# Mutations in a minibinder against a bacterial antitoxin

The target was a bacterial antitoxin, or possibly one domain of it: MKYSDRQRVQKIYDYAVQLQEYIRKNDIEKEELLTQLPLQWLVTTPLYNMGEHCYYLSAAYKAKHAEISWTMIAGLRHRLVHDYDGTNWNIISEVVFEELPILIQQLERCLTEYENTGDC

The starting minibinder had this sequence: SKKERLAKAYEFAVKFFSSYVNEAKDDHGWTLADLAFGNKEYEGDPDFQLNRRLTLMPMKRLSIFKKAIQ

This is the structural model for those sequences.
Amino acid sequence: MKYSDRQRVQKIYDYAVQLQEYIRKNDIEKEELLTQLPLQWLVTTPLYNMGEHCYYLSAAYKAKHAEISWTMIAGLRHRLVHDYDGTNWNIISEVVFEELPILIQQLERCLTEYENTGDC
Amino acid sequence: SKKERLAKAYEFAVKFFSSYVNEAKDDHGWTLADLAFGNKEYEGDPDFQLNRRLTLMPMKRLSIFKKAIQ
């Protein structure tokens, strides 16, 4: 195991925050993501990265934080490997605009618990 | 401008792709060359095959981005 669960949660959080900041700073709306190929490609890579780290989180860690939809996050890898016709951008836009802000708050709590106790 | 906005999107995407490549090497010992060209040692590993797709697709997309900016 090359990364600890703590390191993976930190990476998932950092990728999520950087994507959210990009969207906010550039006033990107759901309509643009659904229709603009360059924006679709841009969001794909941080979502891949999040999915990879989520897949390799230990089962024990995921069970401890069952309120987080780990299976949905890990599944992003498979949703995003299609060239252009296979990706459901309606689902991905819901992840980016509806679920990402919730996930960020959940991960902040996980990271705060690590800093205070070492037990997350 | 549209060109400036596209350049920012490219820089953002390159950053995450670079992070992905480094993290795949840290996690598994897979180099960018392994993922891009294949490696017999890992050929039967379904995680390696998935990660090849996660590498090859953004490499193509970034090339298109770069040409569009120039």

All structures and effects on binding described here were computed, not measured.

## Step 1: F12Y and D27M

Predicted affinity fell sharply with the binder mutations F12Y and D27M. In helix 1, F12 had rested against target Q18, L19, Y22 and L42, while D27 had formed a salt bridge with target R8. Burying a hydroxyl or removing the charge could each have been costly, but the variant could not be placed reliably, and the starting design remained the parent sequence.

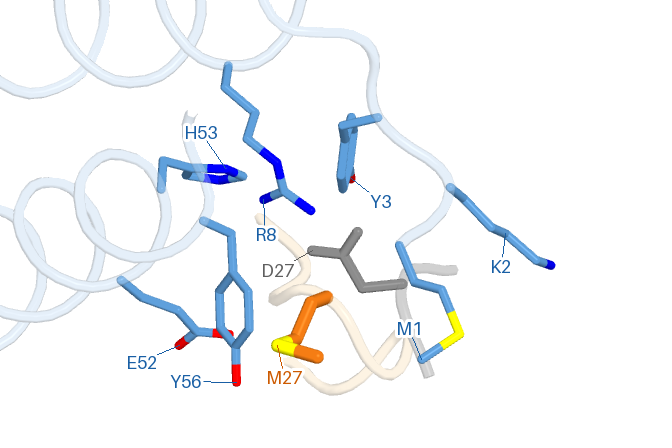
D27M near target Y3 and R8, with the old side chain gray, the new one orange and target residues blue. Throughout, dashed lines are the polar contacts of just the one model drawn; the text follows the consensus of the predictions, so the two can differ.

## Step 2: A9I and F12Y

The predicted effect of A9I with F12Y was strongly negative. Binder A9, in helix 1, had only grazed target Y22 and L42, which also contacted binder F12. Enlarging both neighbors may have crowded this patch, although no dependable model emerged to show it.

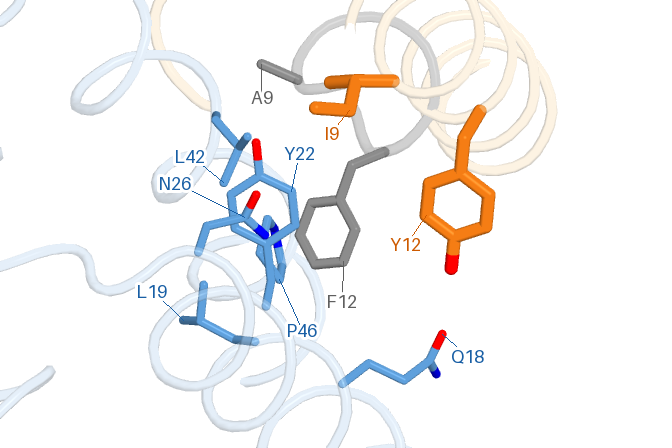
F12Y and A9I laid onto the parent's pose, beside target L19, Y22 and L42.

## Step 3: R5M and F16H

R5M and F16H, both in helix 1, were predicted to destabilize the complex greatly. R5 had paired with target E32, and F16 had lain against target Y15, Q18, T45 and P46. Methionine cannot form a salt bridge and histidine is more polar than phenylalanine, but their separate effects and the variant's placement stayed uncertain.

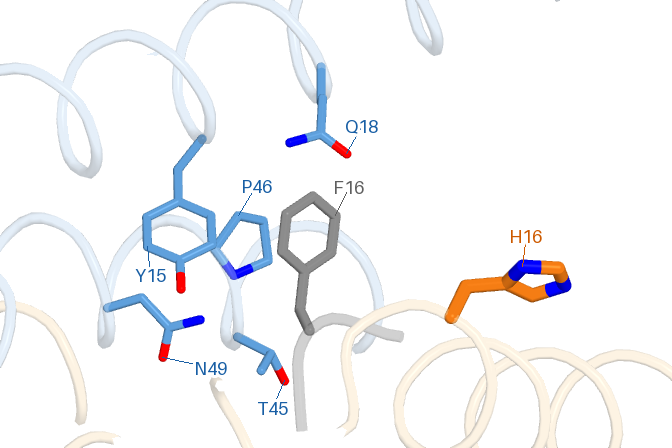
F16H laid onto the parent's pose, among target Y15, Q18, T45 and P46.

## Step 4: F16Q and R61H

With F16Q and R61H, predicted affinity fell steeply. The pair removed the ring at binder position 16 and shortened the helix 3 side chain that had lain along target W41. No trustworthy arrangement was obtained, and the pair was dropped.

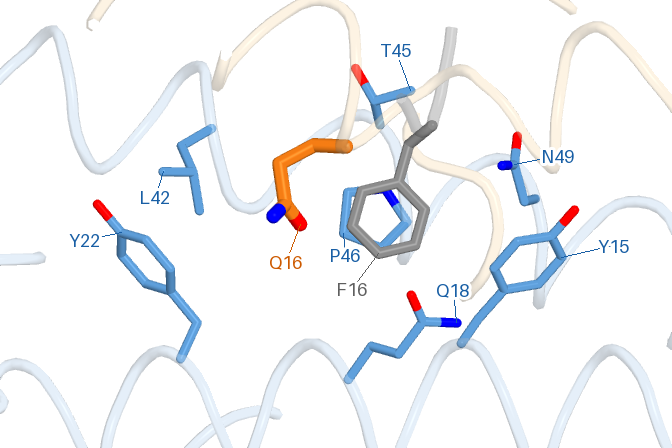
F16Q superimposed on the parent's pose, near target Y15, Q18 and N49.

## Step 5: F16Q and F65L

Predicted affinity rose with F16Q and F65L, and both entered the parent sequence. Binder Q16 hydrogen-bonded to target Q18, which lost its bond to binder K15, and still touched target T45 and P46. In helix 3, L65 kept the contacts with target P38 and W41. Neither mutation could be credited alone, but glutamine was evidently acceptable at position 16, which cast suspicion on R61H in step 4.

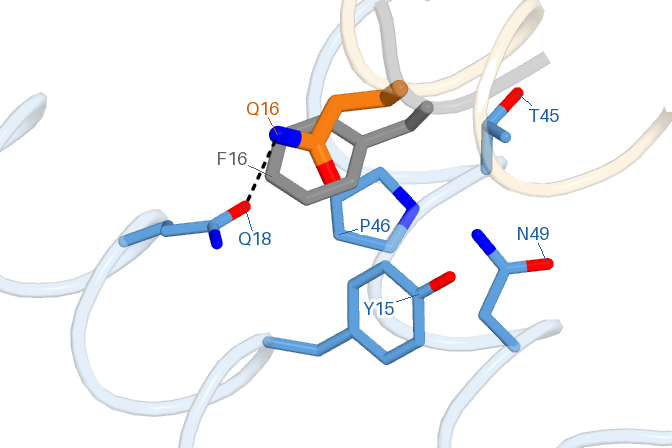
F16Q with target Q18, T45 and P46.

## Step 6: A9I

On its own, A9I had a strongly negative predicted effect and was not kept. Binder A9 had made a backbone hydrogen bond with target Y22. A branched side chain may have been hard to accommodate in this parent sequence, but the model was too uncertain to establish a cause.

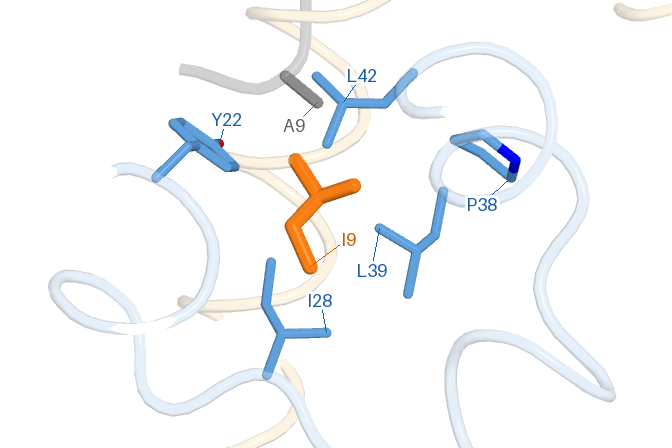
A9I beside target Y22, P38, L39 and L42.

## Step 7: A13M

A13M was predicted to stabilize the complex and was carried forward. The helix 1 alanine had scarcely reached target L42, whereas methionine settled against both W41 and L42. Its long, flexible side chain probably covered hydrophobic surface that alanine had left open.

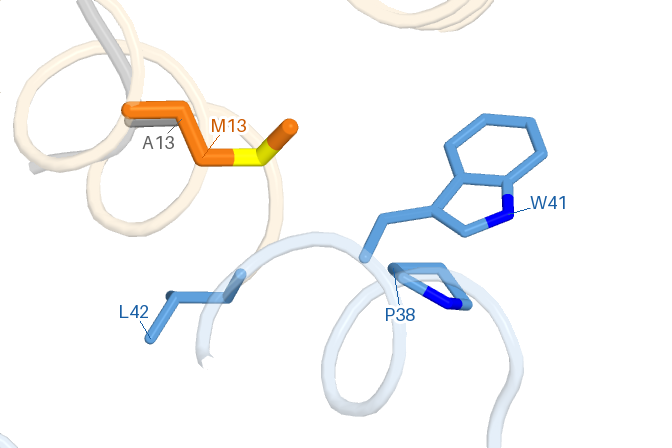
A13M with target P38, W41 and L42.

## Step 8: E23P and L65Y

A large fall in predicted affinity followed E23P and L65Y. Binder E23 had formed a salt bridge with target K11 and hydrogen bonds with Y15 and H53. Proline would remove these and could distort helix 1, while tyrosine would add bulk beside target P38 and W41. Without a credible complex, both explanations remained inferences.

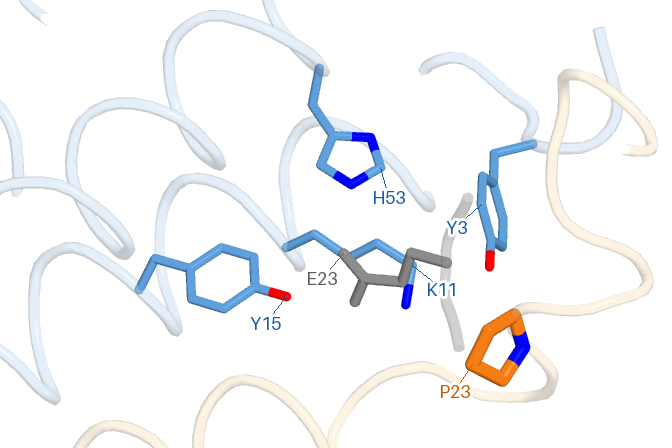
E23P near target Y3, K11, Y15 and H53.

## Step 9: A9I and P58Q

The predicted effect of A9I with P58Q was positive, and the variant became the parent sequence. Binder I9 reached the nonpolar target residues P38, L39 and L42. In helix 3, P58 had only brushed target T45, whereas Q58 hydrogen-bonded to T45 and the W41 backbone and leaned on T44. Removing proline may also have regularized the helix. The contrast with step 6 suggested that isoleucine depended on its context, which now included binder M13 and Q58.

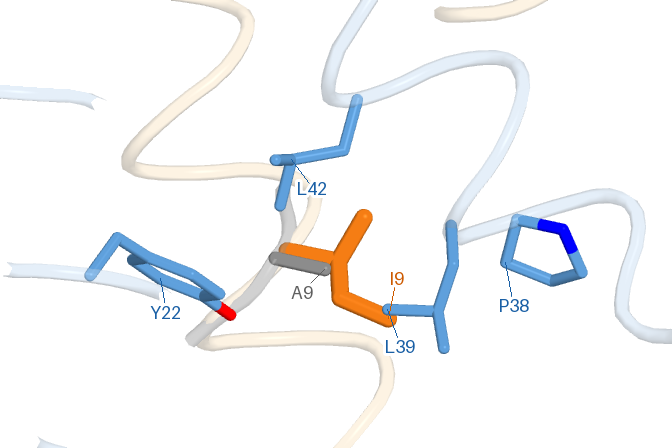
A9I among target Y22, P38, L39 and L42.

## Step 10: D27Y and L50F

D27Y and L50F left predicted affinity essentially unchanged, and the parent sequence stood. Binder Y27 gave up the salt bridge with target R8 but spread across K2, Y3, R8 and Y56, perhaps in compensation. In helix 3, F50 stayed against target R77 and H78 but lost leucine's contact with V81.

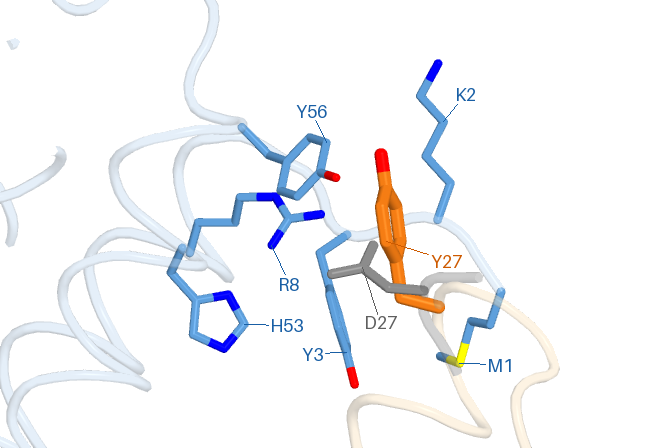
D27Y with target K2, Y3, R8 and Y56.

## Step 11: R5N and E23V

The predicted effect of R5N and E23V was neutral, and neither was kept. The salt bridges with target E32 and K11 disappeared, and V23 touched only target H53, while binder S19 gained a hydrogen bond to target Y15. The contacts did not readily explain such tolerance, although exposed charge pairs often contribute little in water.

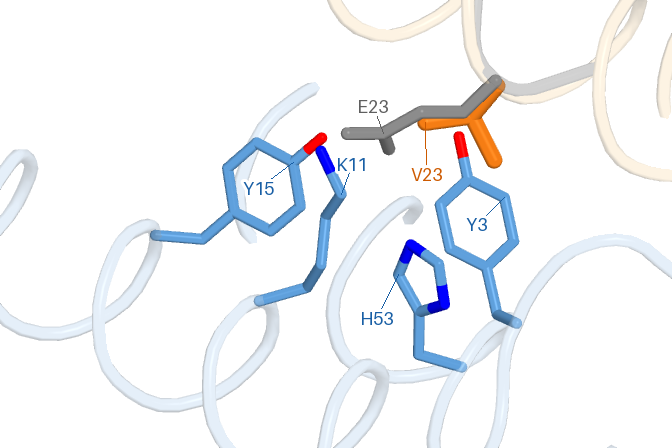
E23V near target K11, Y15 and H53.

## Step 12: S19A and N51S

S19A with N51S was predicted neither to stabilize nor to destabilize the complex, and was set aside. Binder A19 met target Y15 as serine had. In helix 3, the shorter S51 retained hydrogen bonding to target Y48 but not E52, suggesting that the E52 bond was dispensable.

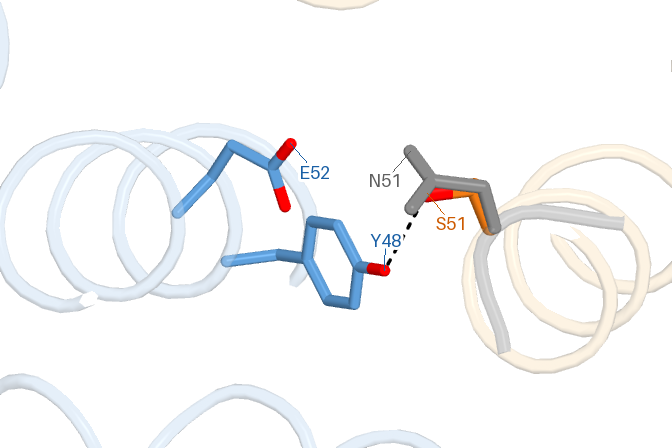
N51S with target Y48 and E52.

## Step 13: E23Y and Q58W

Predicted affinity fell with E23Y and Q58W. Binder Y23 exchanged glutamate's polar links to target K11, Y15 and H53 for a hydrogen bond to N49 and contact with E52. Binder W58 lay against target T45 and Y48 without glutamine's hydrogen bonds. Since step 11 had tolerated losing E23, the cost plausibly came from position 58 or from the bulk of tyrosine.

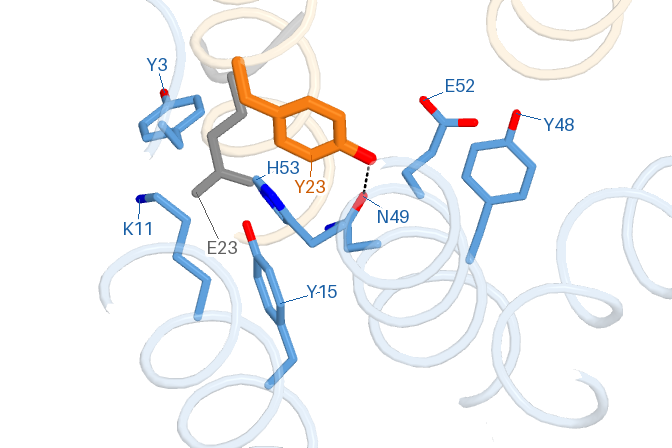
E23Y among target Y3, N49, E52 and H53.

## Step 14: M13L and D47Y

M13L and D47Y were predicted to destabilize the complex. Binder L13 preserved the contacts with target W41 and L42. In helix 3, D47 had made a salt bridge with target R77 and a hydrogen bond with Y56, whereas Y47 engaged only R77, without a charge. Binder L50 and N51 also lost contacts, hinting at a local disturbance, although a cost from leucine could not be excluded.

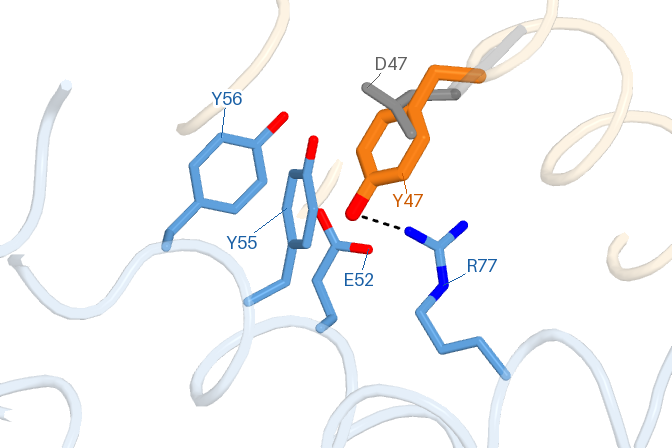
D47Y beside target Y55, Y56 and R77.

## Step 15: K8N and Y20H

Predicted affinity held steady with K8N and Y20H, both in helix 1, so the parent sequence was retained. Position 8 switched its hydrogen bond from target N26 to Y22. H20 kept tyrosine's contact with target Y48, reached T45 and bonded to N49. Hydrogen bonds lost at binder I9 and N51 may have offset these gains.

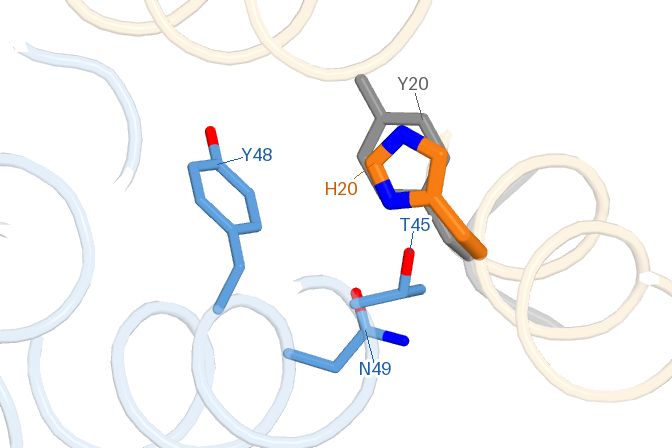
Y20H with target T45, Y48 and N49.

## Step 16: S19N and D47N

S19N and D47N had no appreciable predicted effect and were not adopted. Binder N19 still rested on target Y15. Binder N47 lost the bond to target Y56 and replaced the R77 salt bridge with a hydrogen bond. Read alongside step 14, this suggested that compact, polar character mattered more here than charge.

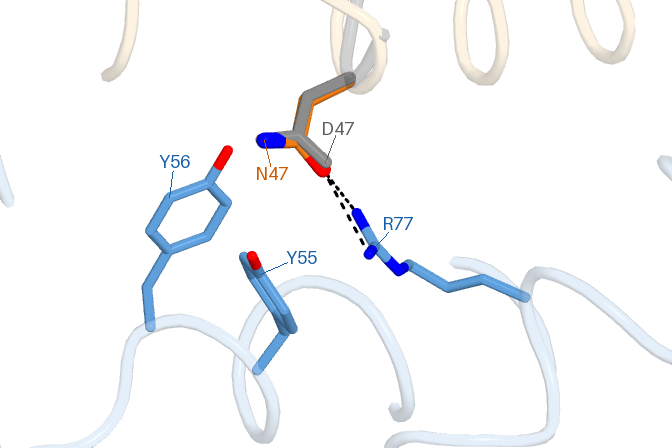
D47N near target Y56 and R77.

## Step 17: I9Y and L54K

With I9Y and L54K, predicted affinity stayed level and the parent sequence was unchanged. Binder Y9 covered the same nonpolar patch as isoleucine and also lay against target Y22. In helix 3, K54 maintained contact with target Y48 and V81 and hydrogen-bonded to T45, its aliphatic stem apparently standing in for leucine.

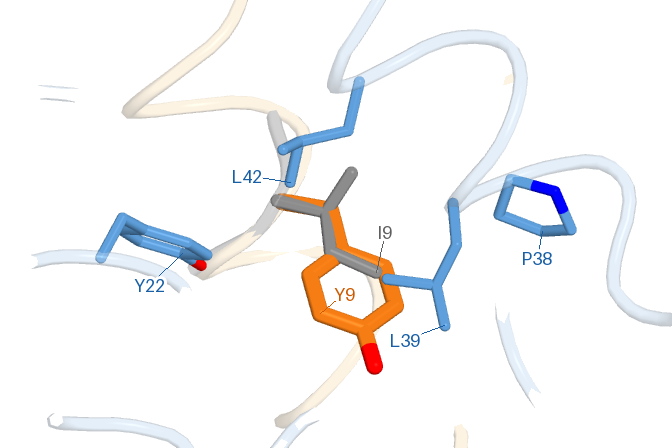
I9Y with target Y22, P38, L39 and L42.

## Step 18: D26N and I64L

D26N and I64L made little difference to predicted affinity and were not carried forward. Binder N26 kept aspartate's hydrogen bond to target Y3 but lost the backbone bond to M1. In helix 3, L64 met target W41 as isoleucine had, consistent with a conservative exchange.

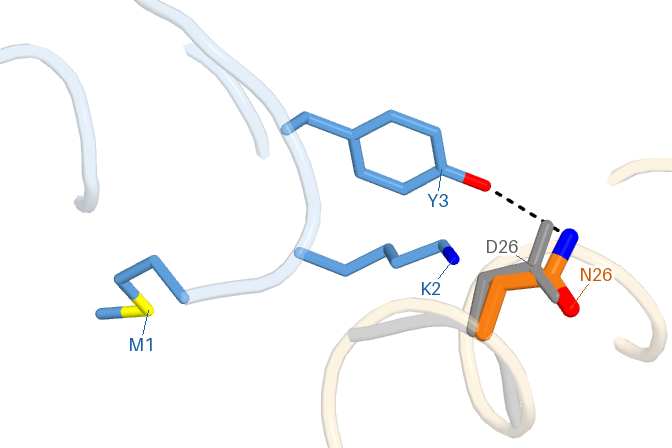
D26N beside target M1, K2 and Y3.

## The resulting design: A9I, A13M, F16Q, P58Q and F65L

The best design came from step 9, with a predicted affinity far above that of the start and a confidently modelled interface: SKKERLAKIYEFMVKQFSSYVNEAKDDHGWTLADLAFGNKEYEGDPDFQLNRRLTLMQMKRLSILKKAIQ

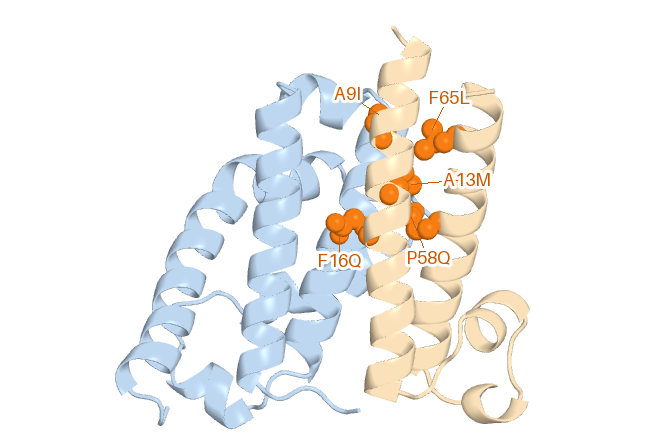
The whole complex, with the target pale blue, the binder pale orange and side chains that differ from the start as orange spheres.

## What the predictions favored

Helices 1 and 3 carried the interface. The predictions favored hydrophobic coverage of target P38, L39, W41 and L42, supplied by binder I9, F12, M13, I64 and L65. Only methionine at position 13 was shown to help in isolation. Beside this patch, the favored designs placed glutamine at binder positions 16 and 58, hydrogen-bonding to target Q18, T45 and the W41 backbone, and retained binder R61 along W41. A compact polar residue at binder position 47 suited target R77. Binder positions 5, 19, 23 and 27 accepted some substitutions, and none of their salt bridges appeared essential in the improved design.

The predictions argued against tyrosine at binder position 12, histidine at 61, proline within helix 1, and large aromatic residues at 47 and 58, although each was tested only alongside another mutation. They also cautioned against enlarging position 9 without regard to its context, since isoleucine there was accepted only once binder M13 and Q58 were both present.